Substitutions in a minibinder against Salinisphaera TsaE

The starting design is a 64-residue minibinder with a helix and three strands. Its target is TsaE, the ATPase subunit of the tRNA threonylcarbamoyltransferase complex, from an unclassified Salinisphaera.

Target sequence: MVNRELPDDAATRSLASAAAAALPRAPRPLCLSLAGTLGAGKTSFARAFLQALGHPGPVVSPTYTLVEPYEFEQFRVLHLDLYRISDPEELAFLGLRDIDRERDWLLVEWFANGEGWLPPPDVTLRLAYAGQGRHLQAAAAGEAGGVWLDAWQAQMACG

Starting design: MSLREFARLAEKYARRLRREGLDPPSEEGHEFEFEYDGKVFELHVYFDYNGEAHWAARYLRRAR

Folding the sequences together gives this model.
């Protein structure tokens, strides 16, 4: 389990960079759930993570965006924001039946709205307000998520 | 609509935006509504700091 205080954007970027550096240690592409209330830092973490993987920026706010792919050399990240989903069938309209489980990482905000139509989360990253900053807790739900989470923690210790 | 079909359409819009000089790197980008298979979608096209096009999509409503 990862448990970190994020007093400012630099802390978020550092944590997200460690997560990105750990990505090759995952035994397969993972489904990552970003949980938390509006404004709790989900999009800020997603942005920092994608930028650390090599996306040059900008990263679009997903307020009304349902799916955004980010292509990298050996994998793709699908950033999904399901906030506005009222009928999970809408995921099929956006090509999400064509997810490549051997290449596609999922980074999902508001995962509960797509439950049953997406792979179950391998890791849930929960963000919350903590005074003027944020707090991140990450927990794995199985072996693959656990391997990546351990690698993530090791990257943070190398600091 | 498949992710590949969205990508092809996004590239078509991106070429148009480049021809019109509307391609600065920006989160703002440009939004395009279109109809496919009785459904209305929105495609957001924007450019990164390397000048490469990116897209995001959402479903809006049935076309009726």

The binder's third strand pairs with a target strand through backbone hydrogen bonds from Ala57 to target Leu66 and Val67. On one side, binder Phe6, Lys39, Phe41 and Tyr59 gather around the target helix bearing Phe93 and Leu94. On the other, binder Tyr46, Asp48 and Tyr49 meet the target loop running from Pro56 to Val60. All structures are computer models, and effects on binding are predicted from their interfaces rather than measured. Each design modifies the parent sequence, the best binder so far.

With L3I+F6L+Y59K introduced, predicted affinity falls. The variant cannot be placed reliably on the target. In the parent, binder Leu3 touches target Leu78 and Gly95, Phe6 touches target Leu94, and Tyr59 lies against target Glu90 and Phe93. Reshaping this largely hydrophobic patch while adding a charge may disrupt it, but no single substitution can be blamed.

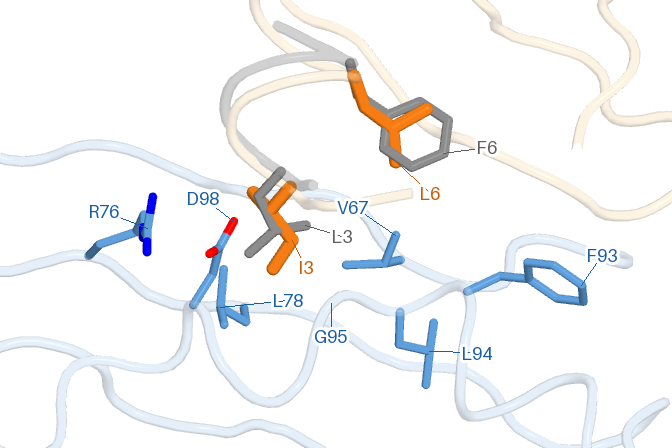
L3I and F6L near target Leu78, Leu94 and Gly95, with old side chains in gray, new ones in orange and target residues in blue. Throughout, dashed lines are the polar contacts of just the one model drawn; the description keeps to bonds found in a majority of the models.

Comparing H44F+Y59F with the parent sequence, the predicted advantage goes to the variant. Both strand positions keep their partners, Phe44 against target Val60 and Phe59 against target Glu90 and Phe93. Less polar rings may be easier to bury there, though their contributions are not separated. Both substitutions are carried forward.

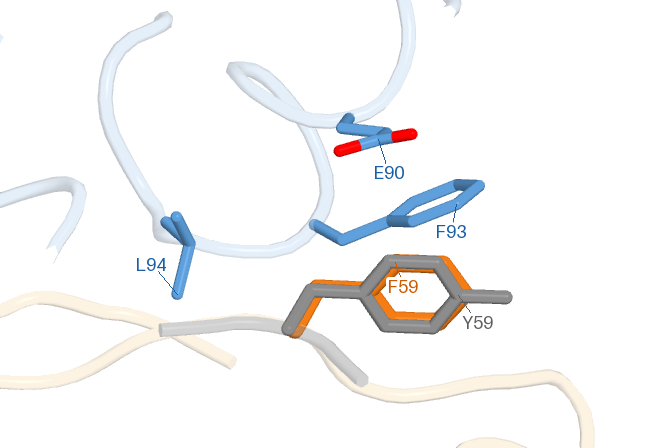
Y59F beside target Glu90, Phe93 and Leu94.

When Y36H+F44H+W55L is modeled, the complex is strongly destabilized, with no dependable binding mode. Binder Tyr36 has no steady target contact, and His44 was compatible with docking in the starting design. Losing the broad Trp55 ring from target Pro69 is a plausible cause, as is a disturbance of the binder's own sheet.

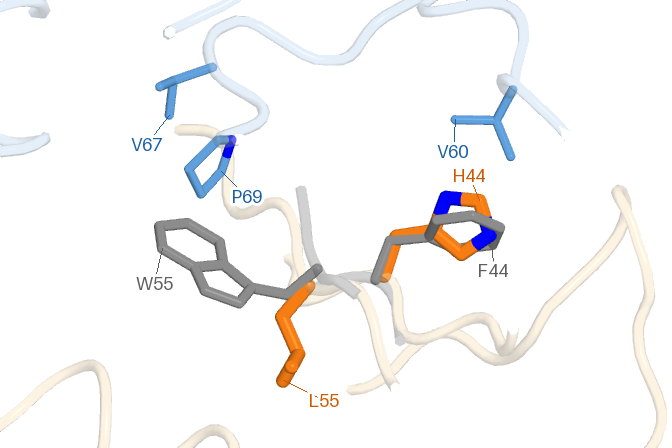
F44H and W55L overlaid on the parent's pose, near target Val60, Val67 and Pro69.

The E27D+A57Y variant is predicted to be a weaker binder than its parent. Asp27 still touches target Pro58. Tyr57 reaches target Val67, Pro69 and Leu94 and hydrogen-bonds to the Leu94 backbone, but its strand pairing with target Leu66 disappears, and binder Leu3 leaves target Leu78. The large ring may gain its contacts by displacing the rest of the interface.

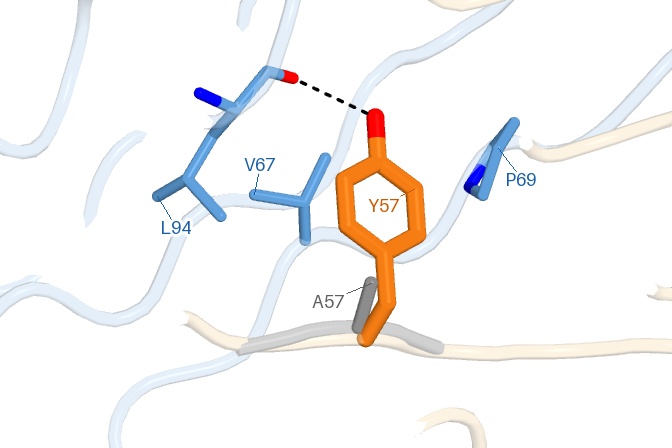
A57Y among target Val67, Pro69 and Leu94.

In our computational screen, E52R leaves binding about the same. Neither side chain at this third-strand position makes steady contact with the target, which probably explains why the charge reversal matters little. The parent is retained.

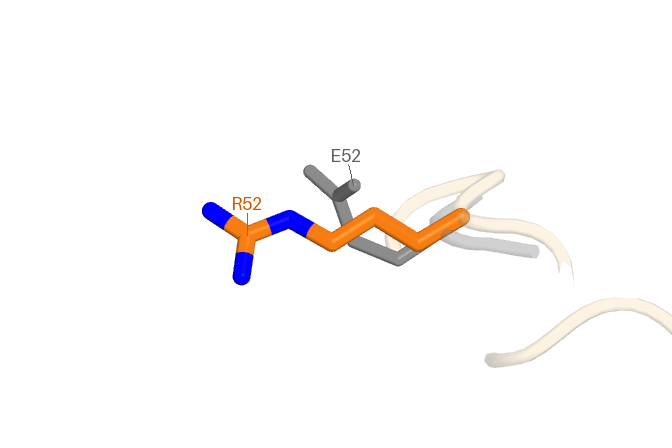
E52R, with no target residue close enough to be drawn.

With E27D+H30Y+L60A introduced, predicted affinity drops sharply, and no convincing complex emerges. Only binder Glu27 touches the target in the parent, at Pro58, and Asp27 allowed docking earlier. The strand substitutions at 30 and 60 may act through the binder's fold, but the contacts do not settle this.

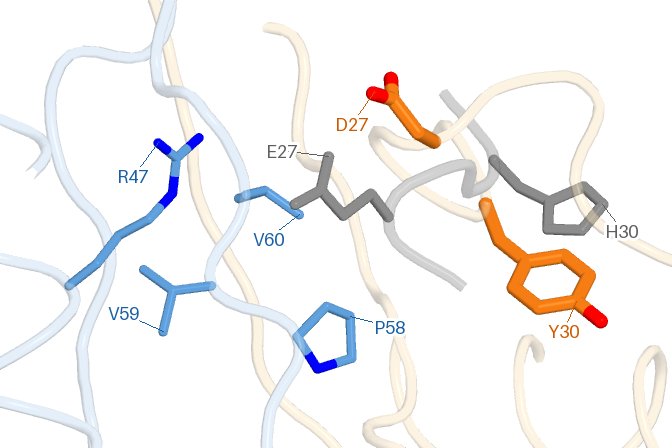
E27D and H30Y overlaid on the parent's pose, near target Arg47, Pro58 and Val60.

For A57G against the parent sequence, the predicted advantage lies with the parent. The backbone bonds to target Leu66 and Val67 survive, so they do not explain the loss. Glycine removes a methyl group and makes the backbone more flexible, which may loosen the paired strand.

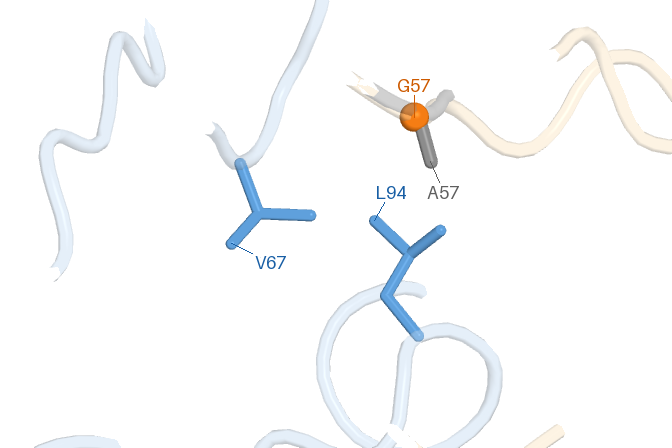
A57G near target Val67 and Leu94.

When M1K+E27M+Y46R is modeled, the complex is greatly destabilized and its arrangement is uncertain. In the parent, binder Met1 bonds to the backbone of target Phe93 and Gly95, Glu27 touches target Pro58, and Tyr46 covers target Pro58 and Val60 while hydrogen-bonding to target Glu68. Arginine could pair with that glutamate but may replace the ring's packing poorly; its effect is not isolated.

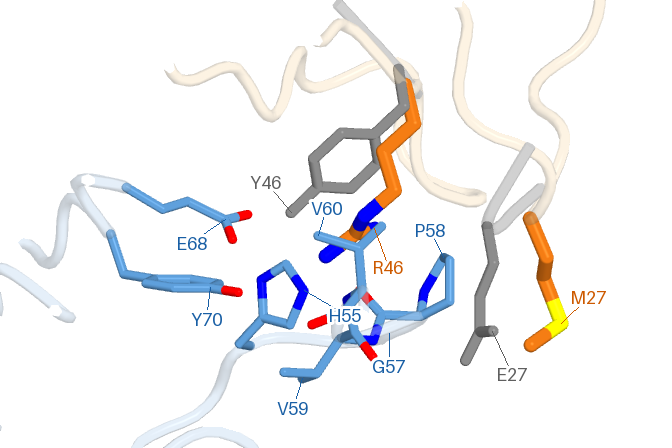
Y46R and E27M overlaid on the parent's pose, near target Pro58, Val60 and Glu68.

Built from the same parent, M1F+K39R+R58H is the weaker binder in the prediction. Arg39 stays on target Phe93, and His58 adds target Thr65 and Leu66 to the existing Tyr64 contact. However, Phe1 keeps only the backbone bond to target Gly95, and binder Phe59 comes away from target Phe93. The losses around that ring may outweigh the gains along the strand.

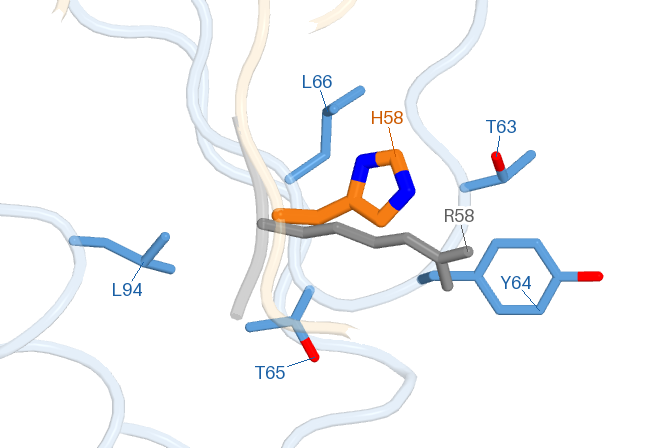
R58H beside target Tyr64, Thr65 and Leu66.

In our screen, K39Y is predicted to weaken binding greatly. Lysine and tyrosine at this second-strand position both rest against target Phe93, so the contacts leave the large loss unexplained. A flexible, charged chain may suit the site better than a rigid ring.

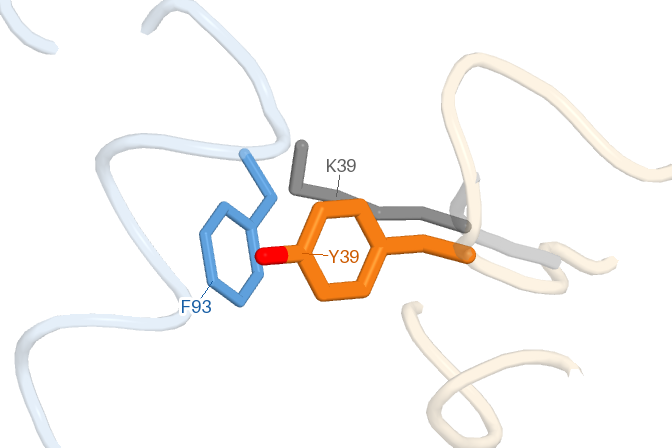
K39Y beside target Phe93.

With F6L introduced alone, predicted affinity rises. This helix position still contacts target Leu94, and the smaller aliphatic side chain may fit it more comfortably. The result suggests that the earlier loss with L3I+F6L+Y59K arose from the other substitutions or their combination. F6L joins the parent sequence.

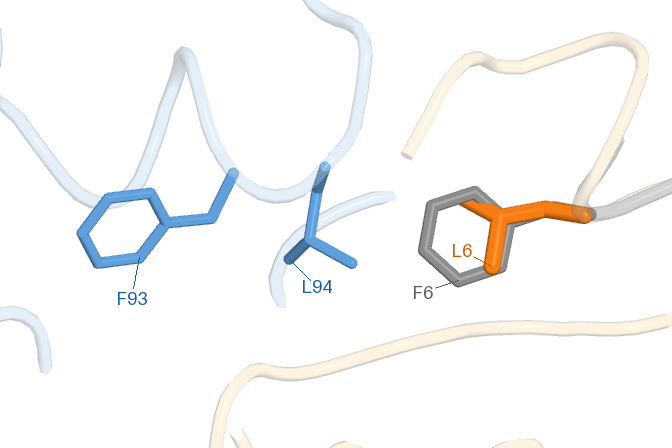
F6L beside target Phe93 and Leu94.

Between R58A and the updated parent, the prediction favors the parent. Binder Arg58 lies against target Tyr64, whereas alanine touches only target Thr65. Binder Tyr49 also shifts its backbone bond from target Gly57 to Pro56. Covering the target tyrosine probably requires a larger side chain.

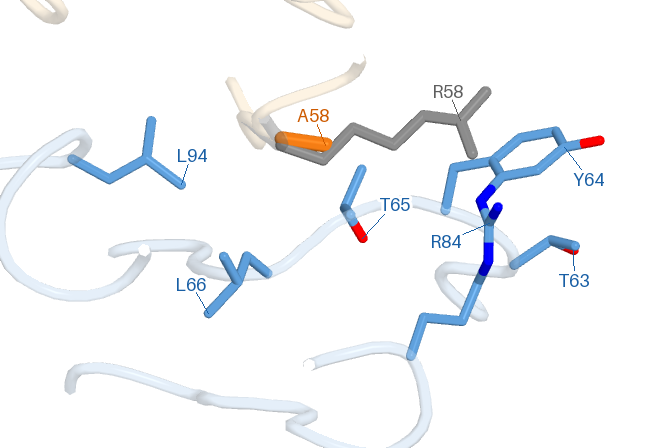
R58A near target Tyr64, Thr65 and Leu66.

When Y49H+A56G+A57S is modeled, the complex is destabilized. Ser57 preserves strand pairing, but His49 loses target Pro56, and Gly56 only grazes target Thr65 and Glu68, where alanine packed. Binder Glu27 and Tyr46 both leave target Pro58, and Tyr46 switches its hydrogen bond from target Glu68 to Tyr70. Thinner coverage of the proline-bearing loop may account for the loss.

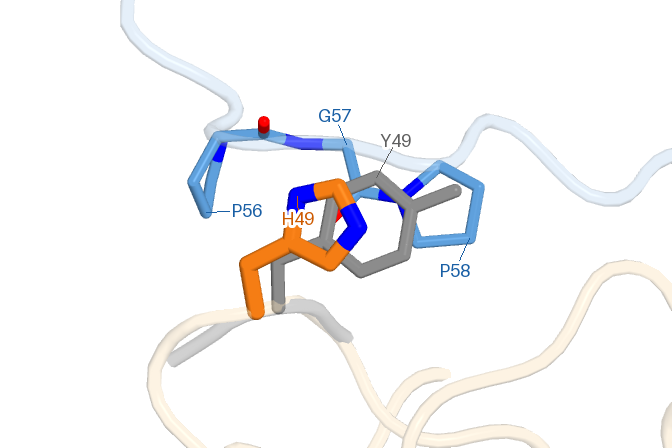
Y49H beside target Pro56, Gly57 and Pro58.

The A57Y variant, now without E27D, is predicted to be far weaker than the parent. The backbone pairing made by binder Ala57 gives way to no reliable docking at all. Together with the earlier tyrosine design, this suggests too little room for a ring near target Val67 and Leu94.

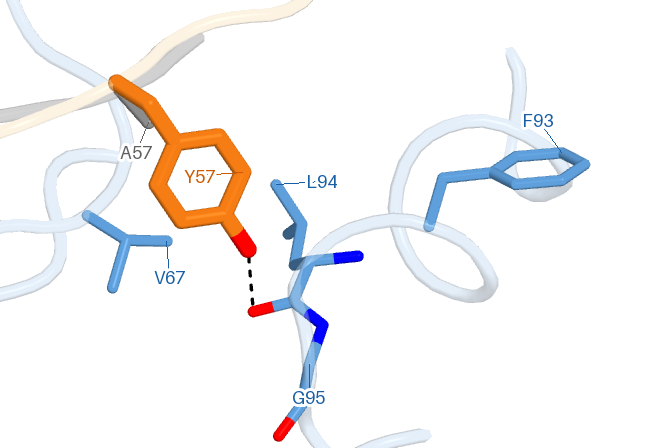
A57Y near target Val67, Phe93 and Leu94.

In our computational screen, H30Y+D48L+Y49R weakens binding. Position 30 still has no steady target contact. Leu48 extends beyond target Pro56 to His55 and Gly57, but Arg49 trades tyrosine's packing along target Pro56, Gly57 and Pro58, and its bond to Gly57, for a hydrogen bond to the Pro56 backbone. Aromatic rings pack well on prolines, so that trade may be costly.

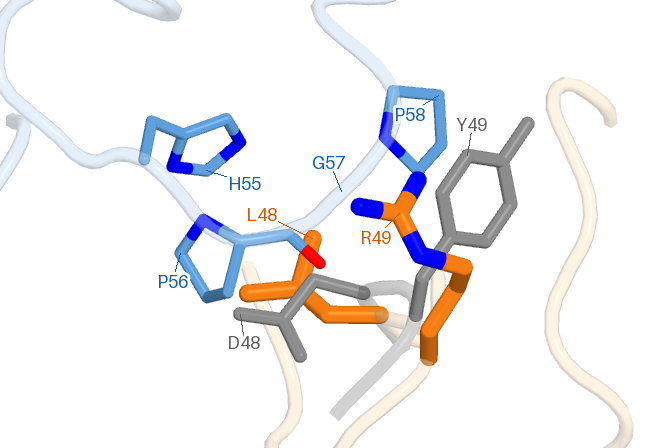
D48L and Y49R along target His55, Pro56, Gly57 and Pro58.

With G29P+Y46W+A56G introduced, predicted affinity increases. Pro29 brings a binder loop onto target Val60, which binder Phe44 leaves. Trp46 gives up tyrosine's hydrogen bond to target Glu68 for one to the target Pro58 backbone, and packs against target Val60, Glu68 and Tyr70. Gly56 has only slight contact with the target strand and may make room for the indole. No substitution can be credited alone, and all three are kept.

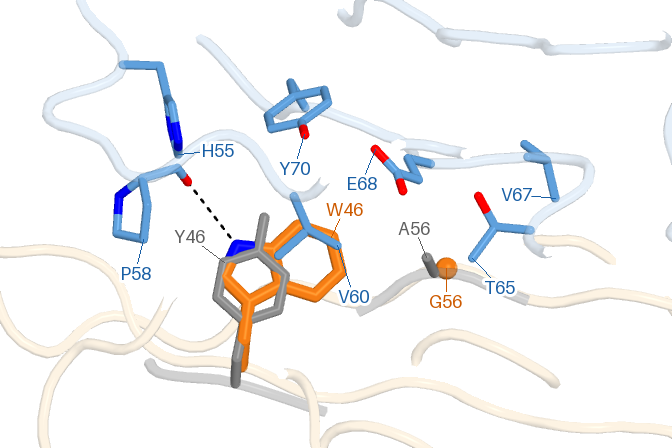
Y46W and A56G near target Pro58, Val60, Glu68 and Tyr70.

For D48L against this parent, the predicted advantage lies heavily with the parent. Leucine again adds target His55 and Gly57 to the Pro56 contact, and binder His54 gains contacts with target Pro69 and Tyr70. Yet binder Trp46 loses target Tyr70, and the Tyr49 backbone bond moves from target Gly57 to Pro56. As in the previous Leu48 design, the added bulk may push neighboring residues out of position.

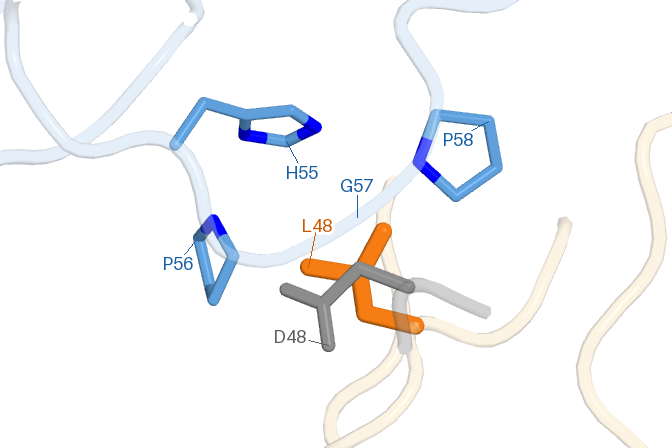
D48L along target His55, Pro56, Gly57 and Pro58.

The best design overall carries F6L+G29P+H44F+Y46W+A56G+Y59F. It has a confidently modeled interface and is predicted to bind far better than the starting design.

Final design: MSLRELARLAEKYARRLRREGLDPPSEEPHEFEFEYDGKVFELFVWFDYNGEAHWGARFLRRAR

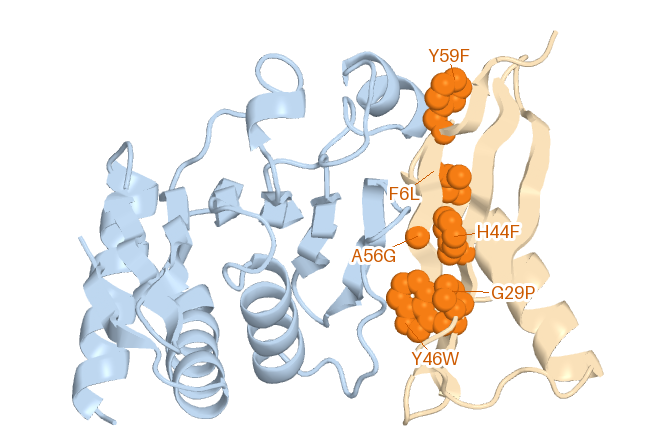
The final complex, with the target in pale blue, the binder in pale orange and side chains that differ from the start as orange spheres.

The predictions favor a binder that pairs with the target strand at Val67 and covers the surfaces on both sides. At binder position 57, alanine is preferred to glycine or tyrosine. Around target Phe93 and Leu94, the favored arrangement is hydrophobic Leu6, Phe41 and Phe59, with flexible Lys39. Along the target strand, binder Arg58 covers Tyr64, Phe44 now meets Thr65, and Trp55 rests on Pro69. The target surface from Pro56 to Val60, together with Glu68 and Tyr70, is best served by aromatic Trp46 and Tyr49, a small polar Asp48 and compact Pro29, with Gly56 favored only as part of that combination. The predictions argue against tyrosine at 39 or 57, leucine at 48 and alanine at 58, and against adding contacts that displace those already made.